# A nanobody against a Ferroplasmaceae dehydrogenase

The target was a protein from the archaeal family Ferroplasmaceae, annotated as a dehydrogenase; the sequence may be only one domain of it. The site of interest was a largely helical surface formed mostly by the C-terminal part of the chain, where methionines lie among polar and charged residues.

Target sequence: MSEILEIAKMDPEKRKDEMLKLLGEILKQDDNTKVSTMKNLIMEMSKADDKTYIGLCTTNMTIASSLPDNQLSAFVSLRMRANSELPDDIKSRDMKMIQETLNELPADVKQRMMKFMGN

The binder was a nanobody of 118 residues, with three variable loops, CDR1 to CDR3, on a framework.

Starting sequence: QVQLQESGGGLVQPGGSLRLSCIASGRTSSTFDYGWFRQVPGKERTFVSGINGKDDSTYYVNSVKGRFTISRDRAKNTVYLQMNSLKPEDTAVYYCAAFDLKTLKNYWGQGTQVTVSS

Folding the sequences together gives this model.
Amino acid sequence: MSEILEIAKMDPEKRKDEMLKLLGEILKQDDNTKVSTMKNLIMEMSKADDKTYIGLCTTNMTIASSLPDNQLSAFVSLRMRANSELPDDIKSRDMKMIQETLNELPADVKQRMMKFMGN
Amino acid sequence: QVQLQESGGGLVQPGGSLRLSCIASGRTSSTFDYGWFRQVPGKERTFVSGINGKDDSTYYVNSVKGRFTISRDRAKNTVYLQMNSLKPEDTAVYYCAAFDLKTLKNYWGQGTQVTVSS
């Protein structure tokens, strides 16, 4: 399973590189496996403190915001579907961490994420 | 549900000004982020300006910075876009958007046409 918490301890550039590899591996999986893998990743992230969790979310959203619209849309859909299937306490915290991350993002990254979230 | 109603669009000569309004109604929240987007036929809807629901900090795309000003009146649940020094490239349908950070849902208005004629 993921070394997501080890990735979180890396400096920002190495964290970005390792997170890109991890997300790329997830996106290669079939649709059923993708959701399960993303859920497990969030479960591992939930073991971290808020600062670390937000740092990981920031890295993920920054990477995703550079993707073409169709790939960003697919990533957001996968991420939110995985969230929706989590146990209530983990889901609620994940929503809070996403919210706090969005509030702190540069406006150009934030608006890209907002375009594809919700509805 | 949340409804957004834009108004204030129209035809204006280059160098002119327009003020767009967006009235939010329904199950709104004081913490919603708001933004203006615009769309030219055949192209994707693009970001213009935003205002943060928590602290009212504002953001602008470079092409409108210094010419456009976003603001809000919290008592009226209304968001404004003051557009000065308008150029033909500002011609588009302008959409108001609201983002609910608690549910991660967004809401869009119907759009208002702004035409800057040469």

All structures and changes in binding described here were predicted, and none was measured. Residues are numbered sequentially along each chain, without an antibody numbering scheme. A script chose the mutations, all in the binder, and each variant was compared with the best design up to that point, called the reference. The first reference was the starting design, which could not be placed reliably on the target.

## The three binder loops

Variant 1 combined D33Q in CDR1 with L101A in CDR3, removing a negative charge and shortening a hydrophobic side chain. Neither original residue had a known partner. With this pair, predicted binding moved downward. The variant also lacked a dependable placement, so no contact explained the decline, and neither mutation could be singled out.

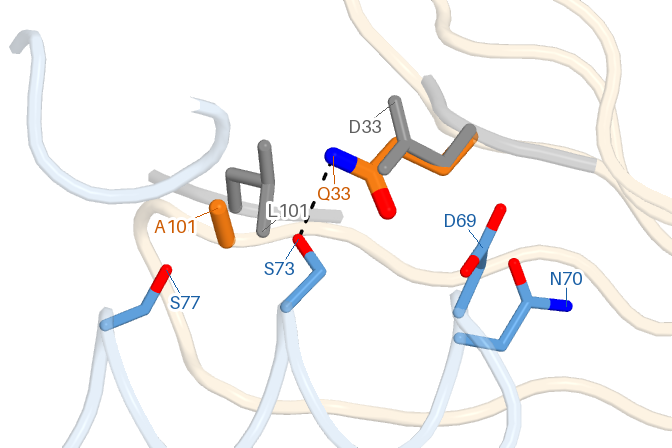
D33Q and L101A near target D69, N70, S73 and S77, with the old binder laid onto the new pose; old side chains are gray, new ones orange and target residues blue. These views use one predicted model apiece and draw its polar contacts as dashes; the text counts only contacts that most of the models share.

Variant 2 made the single change F99A in CDR3, at a residue whose contacts were likewise unknown. Given F99A, the variant was expected to fall short of the reference in binding. Its position on the target stayed uncertain. Alanine leaves little of phenylalanine's nonpolar surface, which may have mattered for the interface or for the loop's own shape.

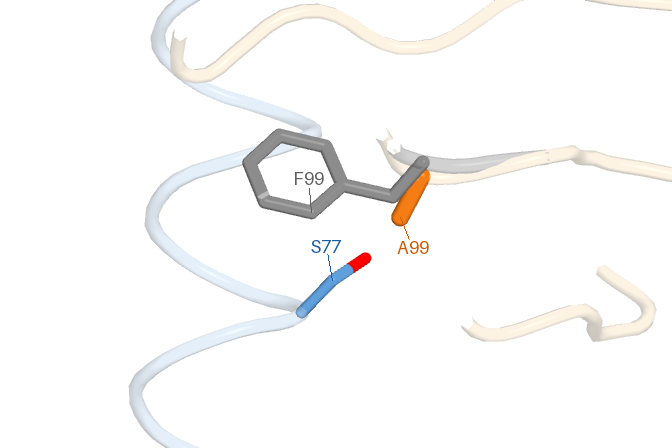
F99A near target S77, with the old binder laid onto the new pose.

Variant 3 brought together Y59F in CDR2 and T103A and L104P in CDR3, none at a position with established contacts. Incorporating the three was predicted to reduce affinity. Again no trustworthy arrangement emerged. Proline restricts the backbone and removes an amide hydrogen, making L104P a plausible cause, but the other changes clouded that reading.

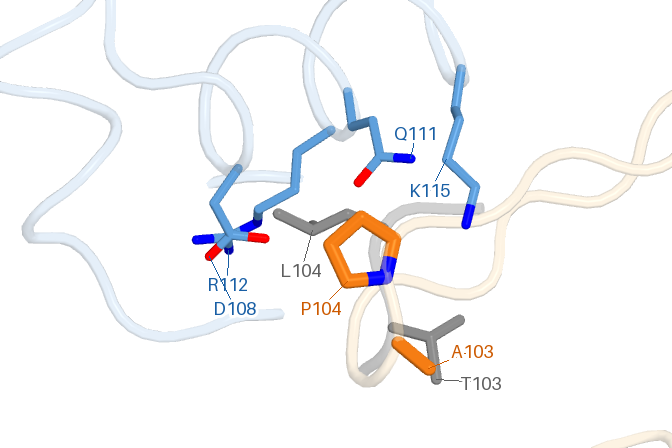
L104P and T103A near target D108, Q111, R112 and K115, with the old binder laid onto the new pose.

Variant 4 tested T103A alone, still on the starting design, where the threonine had no assignable partner. Once T103A was introduced, the nanobody became a tighter binder in the model, and this variant became the reference. The complex now had a defined arrangement, in which A103 only grazed target M95. So small a contact hardly explained the gain. Threonine branches close to the backbone, and removing it may have let CDR3 settle against the target. The result also suggested that the trouble in variant 3 lay with Y59F, L104P or the combination.

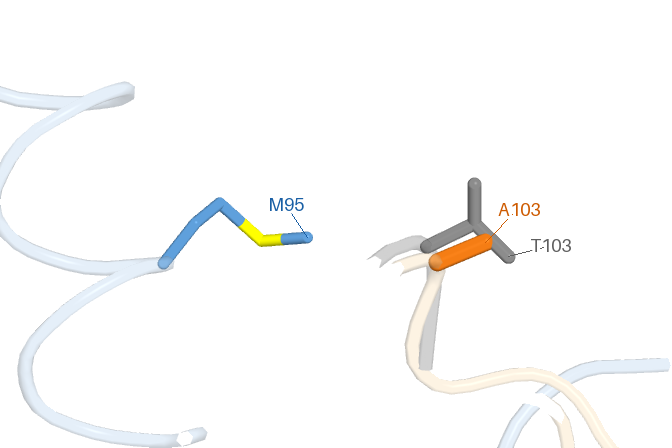
T103A beside target M95.

## CDR3 and the neighbouring loops against the target helices

Variant 5 carried D33E, K54R and the reversion A103T. In the reference, D33 formed a salt bridge with target K110, K54 had no consistent partner, and A103 brushed target M95. Relative to the reference, the modelled interaction was weaker. The binder could no longer be located with confidence. Both charges had been preserved, though on longer side chains, and the return of threonine might by itself have accounted for the loss.

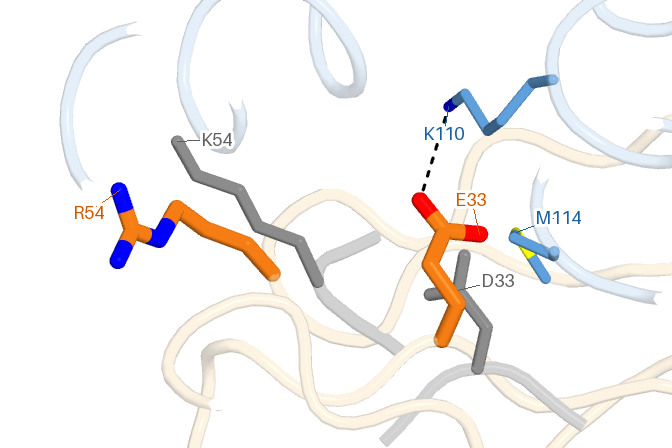
D33E and K54R with target K110 and M114.

Variant 6 paired A103W with N106V. Beside the light contact of A103 with target M95, the side chain of N106 had hydrogen-bonded to the backbone of target M114, K115 and M117. The predicted verdict on binding was that it had worsened greatly, and the docking became unreliable. Valine cannot make side-chain hydrogen bonds, and tryptophan's rigid rings may have been hard to accommodate. Either could have contributed.

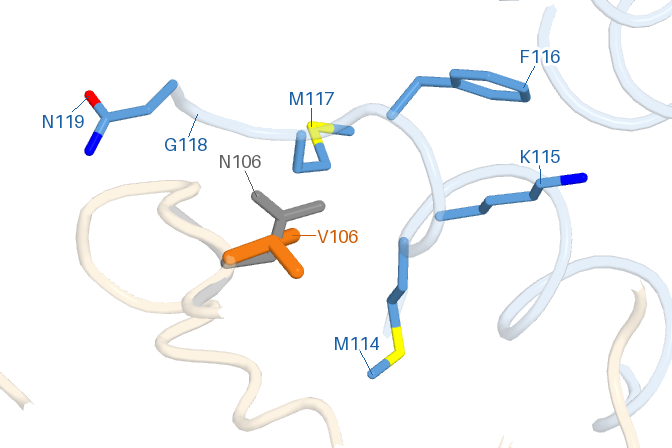
N106V against target residues M114 to N119, with the variant laid onto the earlier design's pose.

Variant 7 introduced L101Y alone, replacing a leucine that rested against target L102. Predicted binding went sharply downward, and no credible placement remained. Leucine against leucine is a natural hydrophobic match. The longer, stiffer tyrosine apparently did not suit this version of the binder, although there were no new contacts to show why.

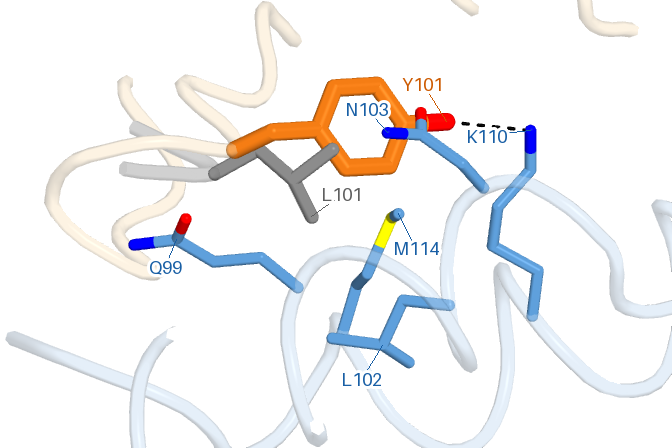
L101Y among target Q99, L102, N103, K110 and M114.

Variant 8 joined F99W to A103T. F99 had lain against target M114, with A103 at the edge of target M95. Given these mutations, the variant was expected to bind less well than the reference. Its orientation was unresolved. Phenylalanine pairs well with methionine's flexible, sulfur-containing side chain, and a larger ring might have crowded it. Because threonine returned too, however, this was no clean test of tryptophan.

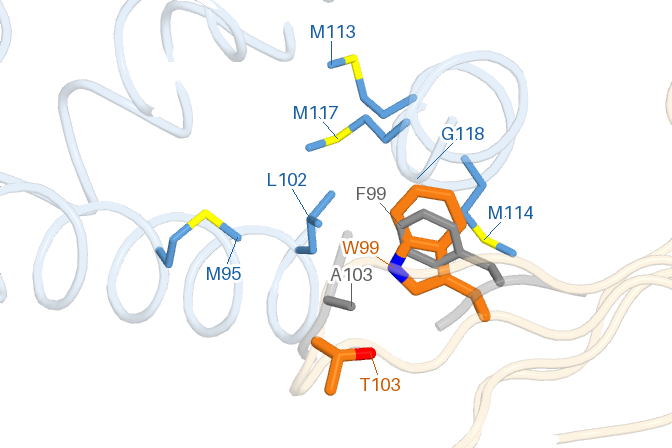
F99W and A103T with target M95, L102, M113, M114, M117 and G118.

Variant 9 made the mutations L101D and L104R. L101 had touched target L102, while L104 nestled among target M80, M95 and I98 and shared a backbone hydrogen bond with target G118. Incorporating both was predicted to reduce affinity severely, and the complex lost its defined geometry. The likely reason was that charged groups pay a high price for leaving water, and these nonpolar partners offered little in return.

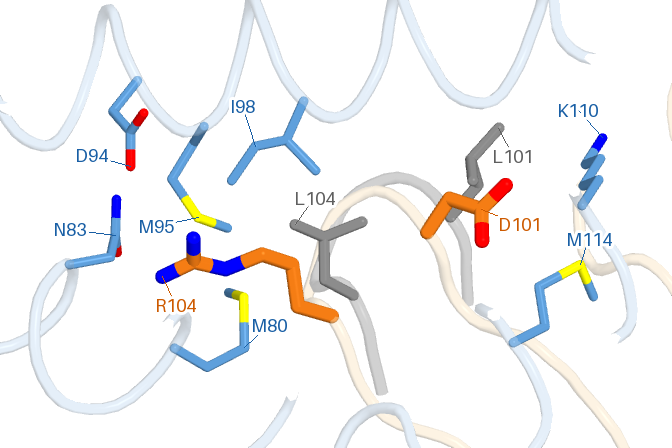
L104R and L101D near target M80, N83, D94, M95, I98, K110 and M114, with the variant laid onto the earlier design's pose.

## CDR1 and CDR2 near target A107 and K110

Variant 10 combined D33G with Y59R. D33 had been paired with target K110, and Y59 had leaned on target A107. With both mutations in place, the nanobody was modelled as a much weaker binder, with no settled position. Glycine removed the acid while arginine added positive charge near a target lysine. That double shift plausibly disfavored binding, though the two effects were not separated.

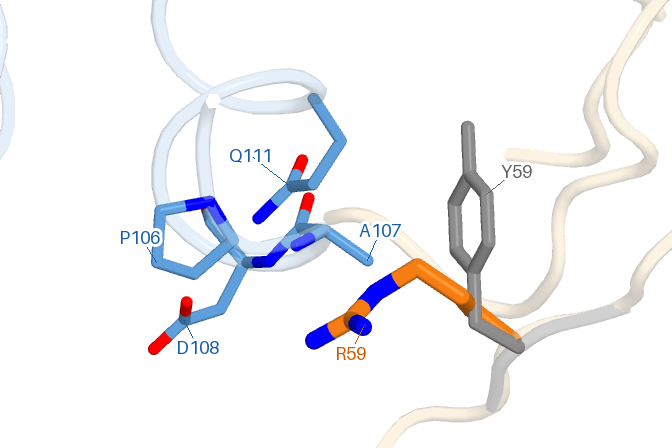
Y59R near target P106, A107, D108 and Q111, with the variant laid onto the earlier design's pose.

Variant 11 carried T28I in CDR1 and N52E in CDR2. T28 had made no lasting contact, and N52 only just reached target K110. Relative to the reference, the computed interaction was stronger, and both mutations were carried forward. I28 still had no steady partner, but E52 formed a salt bridge with target K110, giving that lysine a second acidic partner alongside D33. This made N52E the likelier source of the gain, although it was never tested alone.

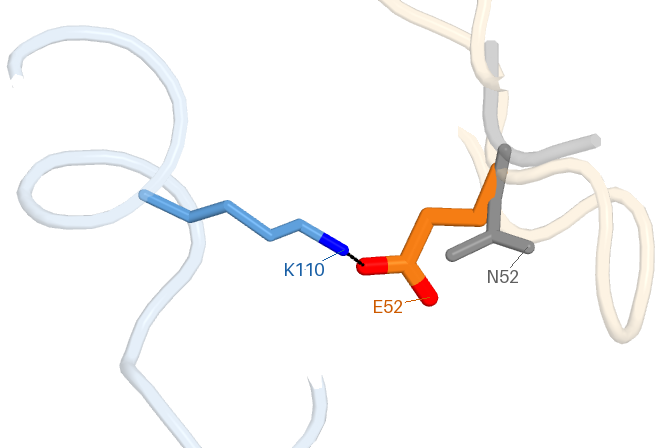
N52E beside target K110.

## CDR3 and CDR2 from target M95 to the C-terminus

Variant 12 applied L101Y to the new reference, where L101 still sat against target L102. The predicted verdict was that binding had worsened markedly. As in variant 7, the binder could not be positioned reliably. The changes at positions 28 and 52 were evidently not enough to accommodate the tyrosine.

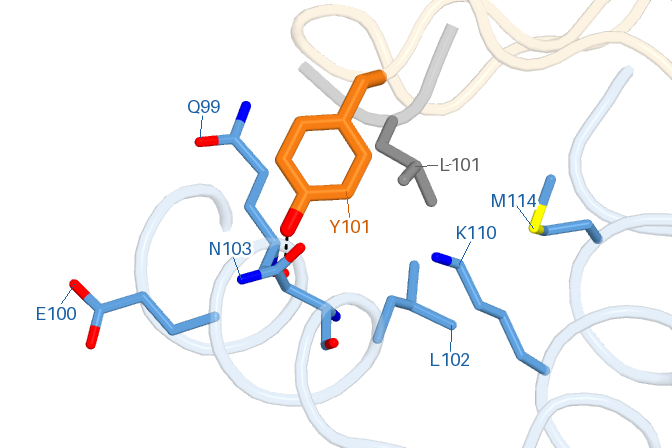
L101Y among target Q99, E100, L102, N103, K110 and M114.

Variant 13 made the single mutation K105N, at a lysine that lay against target G118. Predicted binding showed no clear movement in either direction, and the reference kept K105. N105 hydrogen-bonded to the backbone of target N119 and L104 gained contact with target Q99, while N106 lost its backbone hydrogen bond with target M117. These exchanges may have roughly cancelled, suggesting that the charge at position 105 was dispensable.

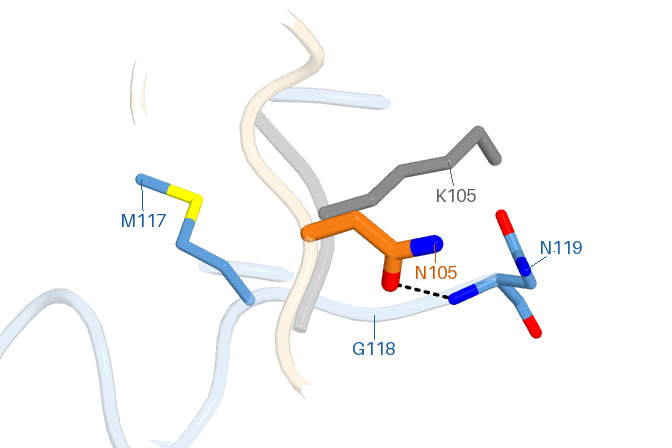
K105N beside target M117, G118 and N119.

Variant 14 combined Y59N, L101Y and A103K. The old residues had touched target A107, L102 and, faintly, M95, respectively. Given these three mutations, the variant was expected to surpass the reference in binding by a wide margin, and it became the new reference.

N59 kept the contact with target A107, and K103 still only skimmed target M95. Y101 lay against target L102 and N103, hydrogen-bonded to target K110, and used its backbone to bond to target Q99. Tyrosine suits such a mixed surface, offering a ring for packing and a hydroxyl for a polar partner. Elsewhere, L104 reached target Q99, and N106 gave up its side-chain hydrogen bonds to the target backbone while gaining packing against target M114.

Since L101Y alone had twice lowered predicted binding, its value seemed to depend on Y59N, A103K or both, perhaps through a small shift in how the loops sat. The contacts did not reveal which. K103 also showed that position 103 did not have to be small.

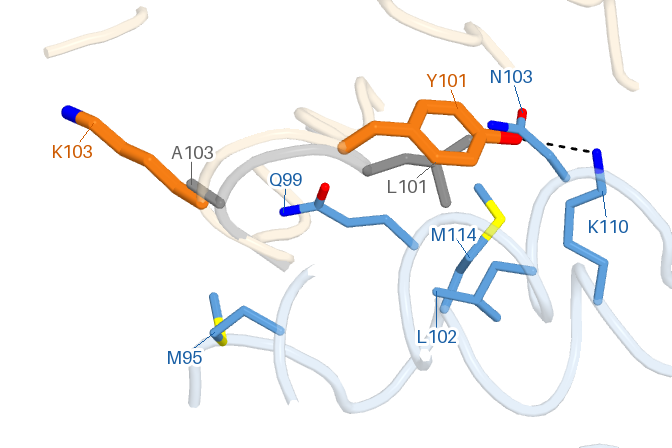
L101Y and A103K with target M95, Q99, L102, N103, K110 and M114.

Variant 15 introduced E52Q, K102Q and L104H. E52 had formed a salt bridge with target K110, the backbone of K102 had bonded to target Q99, and L104 had been cradled by target M80, M95, I98 and Q99. Incorporating the set was predicted to reduce affinity greatly, and the placement became doubtful. Glutamine could in principle keep the backbone bond at position 102, so the likelier costs were the neutralized acid and a polar histidine in a mostly hydrophobic patch.

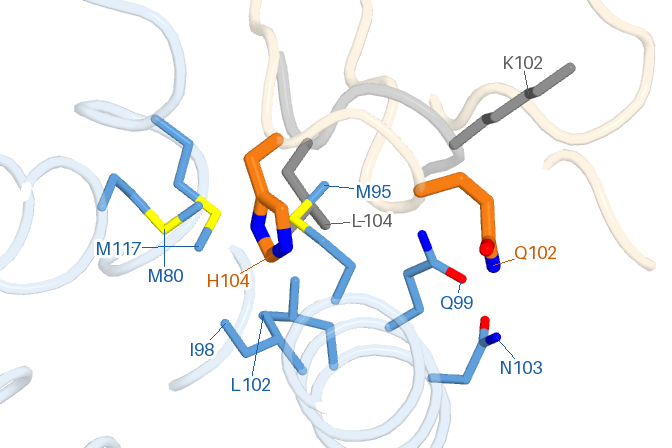
L104H and K102Q near target M80, M95, I98, Q99, L102, N103 and M117, with the variant laid onto the earlier design's pose.

Variant 16 combined E52L with the reversions N59Y and Y101L. E52 and Y101 had both engaged target K110, Y101 had also contacted target Q99, L102 and N103, and N59 had touched target A107. Once these were introduced, the nanobody became a far weaker binder in the prediction.

Here the new contacts could be read. Y59 still met target A107, and L101 rested against target Q99, L102 and N103, but the hydrogen bonds from position 101 were gone and L52 scarcely reached target K110. N106 regained a hydrogen bond to the backbone of target M114 while losing its packing there. K105 lost contact with target G118, as did framework W108 with target K115. Removing two polar partners of target K110 probably explained much of the decline, though no mutation was isolated.

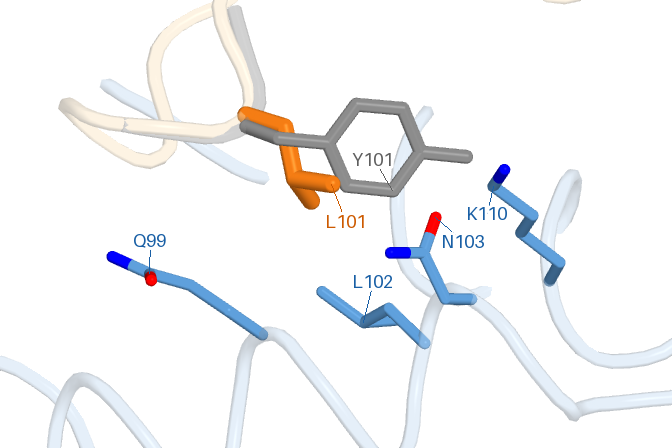
Y101L with target Q99, L102, N103 and K110.

## The whole interface

The best design was variant 14, which differed from the start by T28I, N52E, Y59N, L101Y and T103K. It was predicted to bind far better than the starting design, and its interface was modelled with confidence.

Final sequence: QVQLQESGGGLVQPGGSLRLSCIASGRISSTFDYGWFRQVPGKERTFVSGIEGKDDSTNYVNSVKGRFTISRDRAKNTVYLQMNSLKPEDTAVYYCAAFDYKKLKNYWGQGTQVTVSS

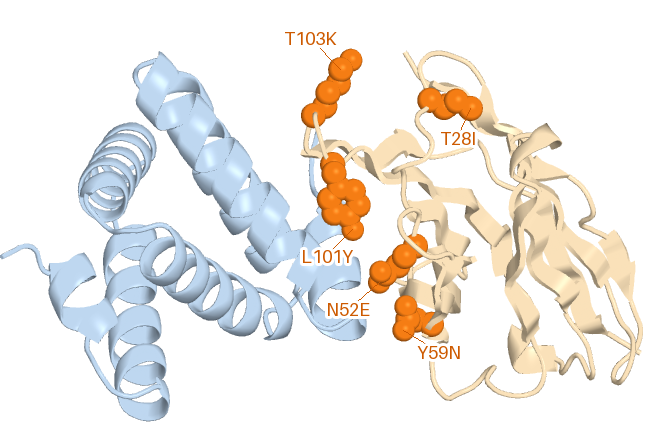
The final complex, with the target pale blue, the binder pale orange and side chains that differ from the start shown as orange spheres.

The predictions favored surrounding target K110 with acids at binder positions 33 and 52 and a tyrosine at 101. That tyrosine was favored only in the company of N59 and K103, so the three are best kept together. They also favored hydrophobic residues in CDR3, with leucine at 104 against target M80, M95 and I98, and phenylalanine at 99 against target L102, M114 and M117.

Around this core, binder K54 bonded to the backbone of target N103, and the backbones of binder K102 and N106 bonded to target Q99 and M117. Position 105 accepted lysine or asparagine. The framework took part as well, with F37, R45 and W108 meeting target K115 and F47 meeting target Q111. Binder E44 sat close to the like-charged target D69, a possible liability that no variant tested.

The predictions argued against threonine at 103, alanine at 99, and tyrosine at 101 without its companions. With less certainty, because the mutations came in groups, they also disfavored removing the acids near target K110 and putting a charged residue, a polar residue or proline at 104.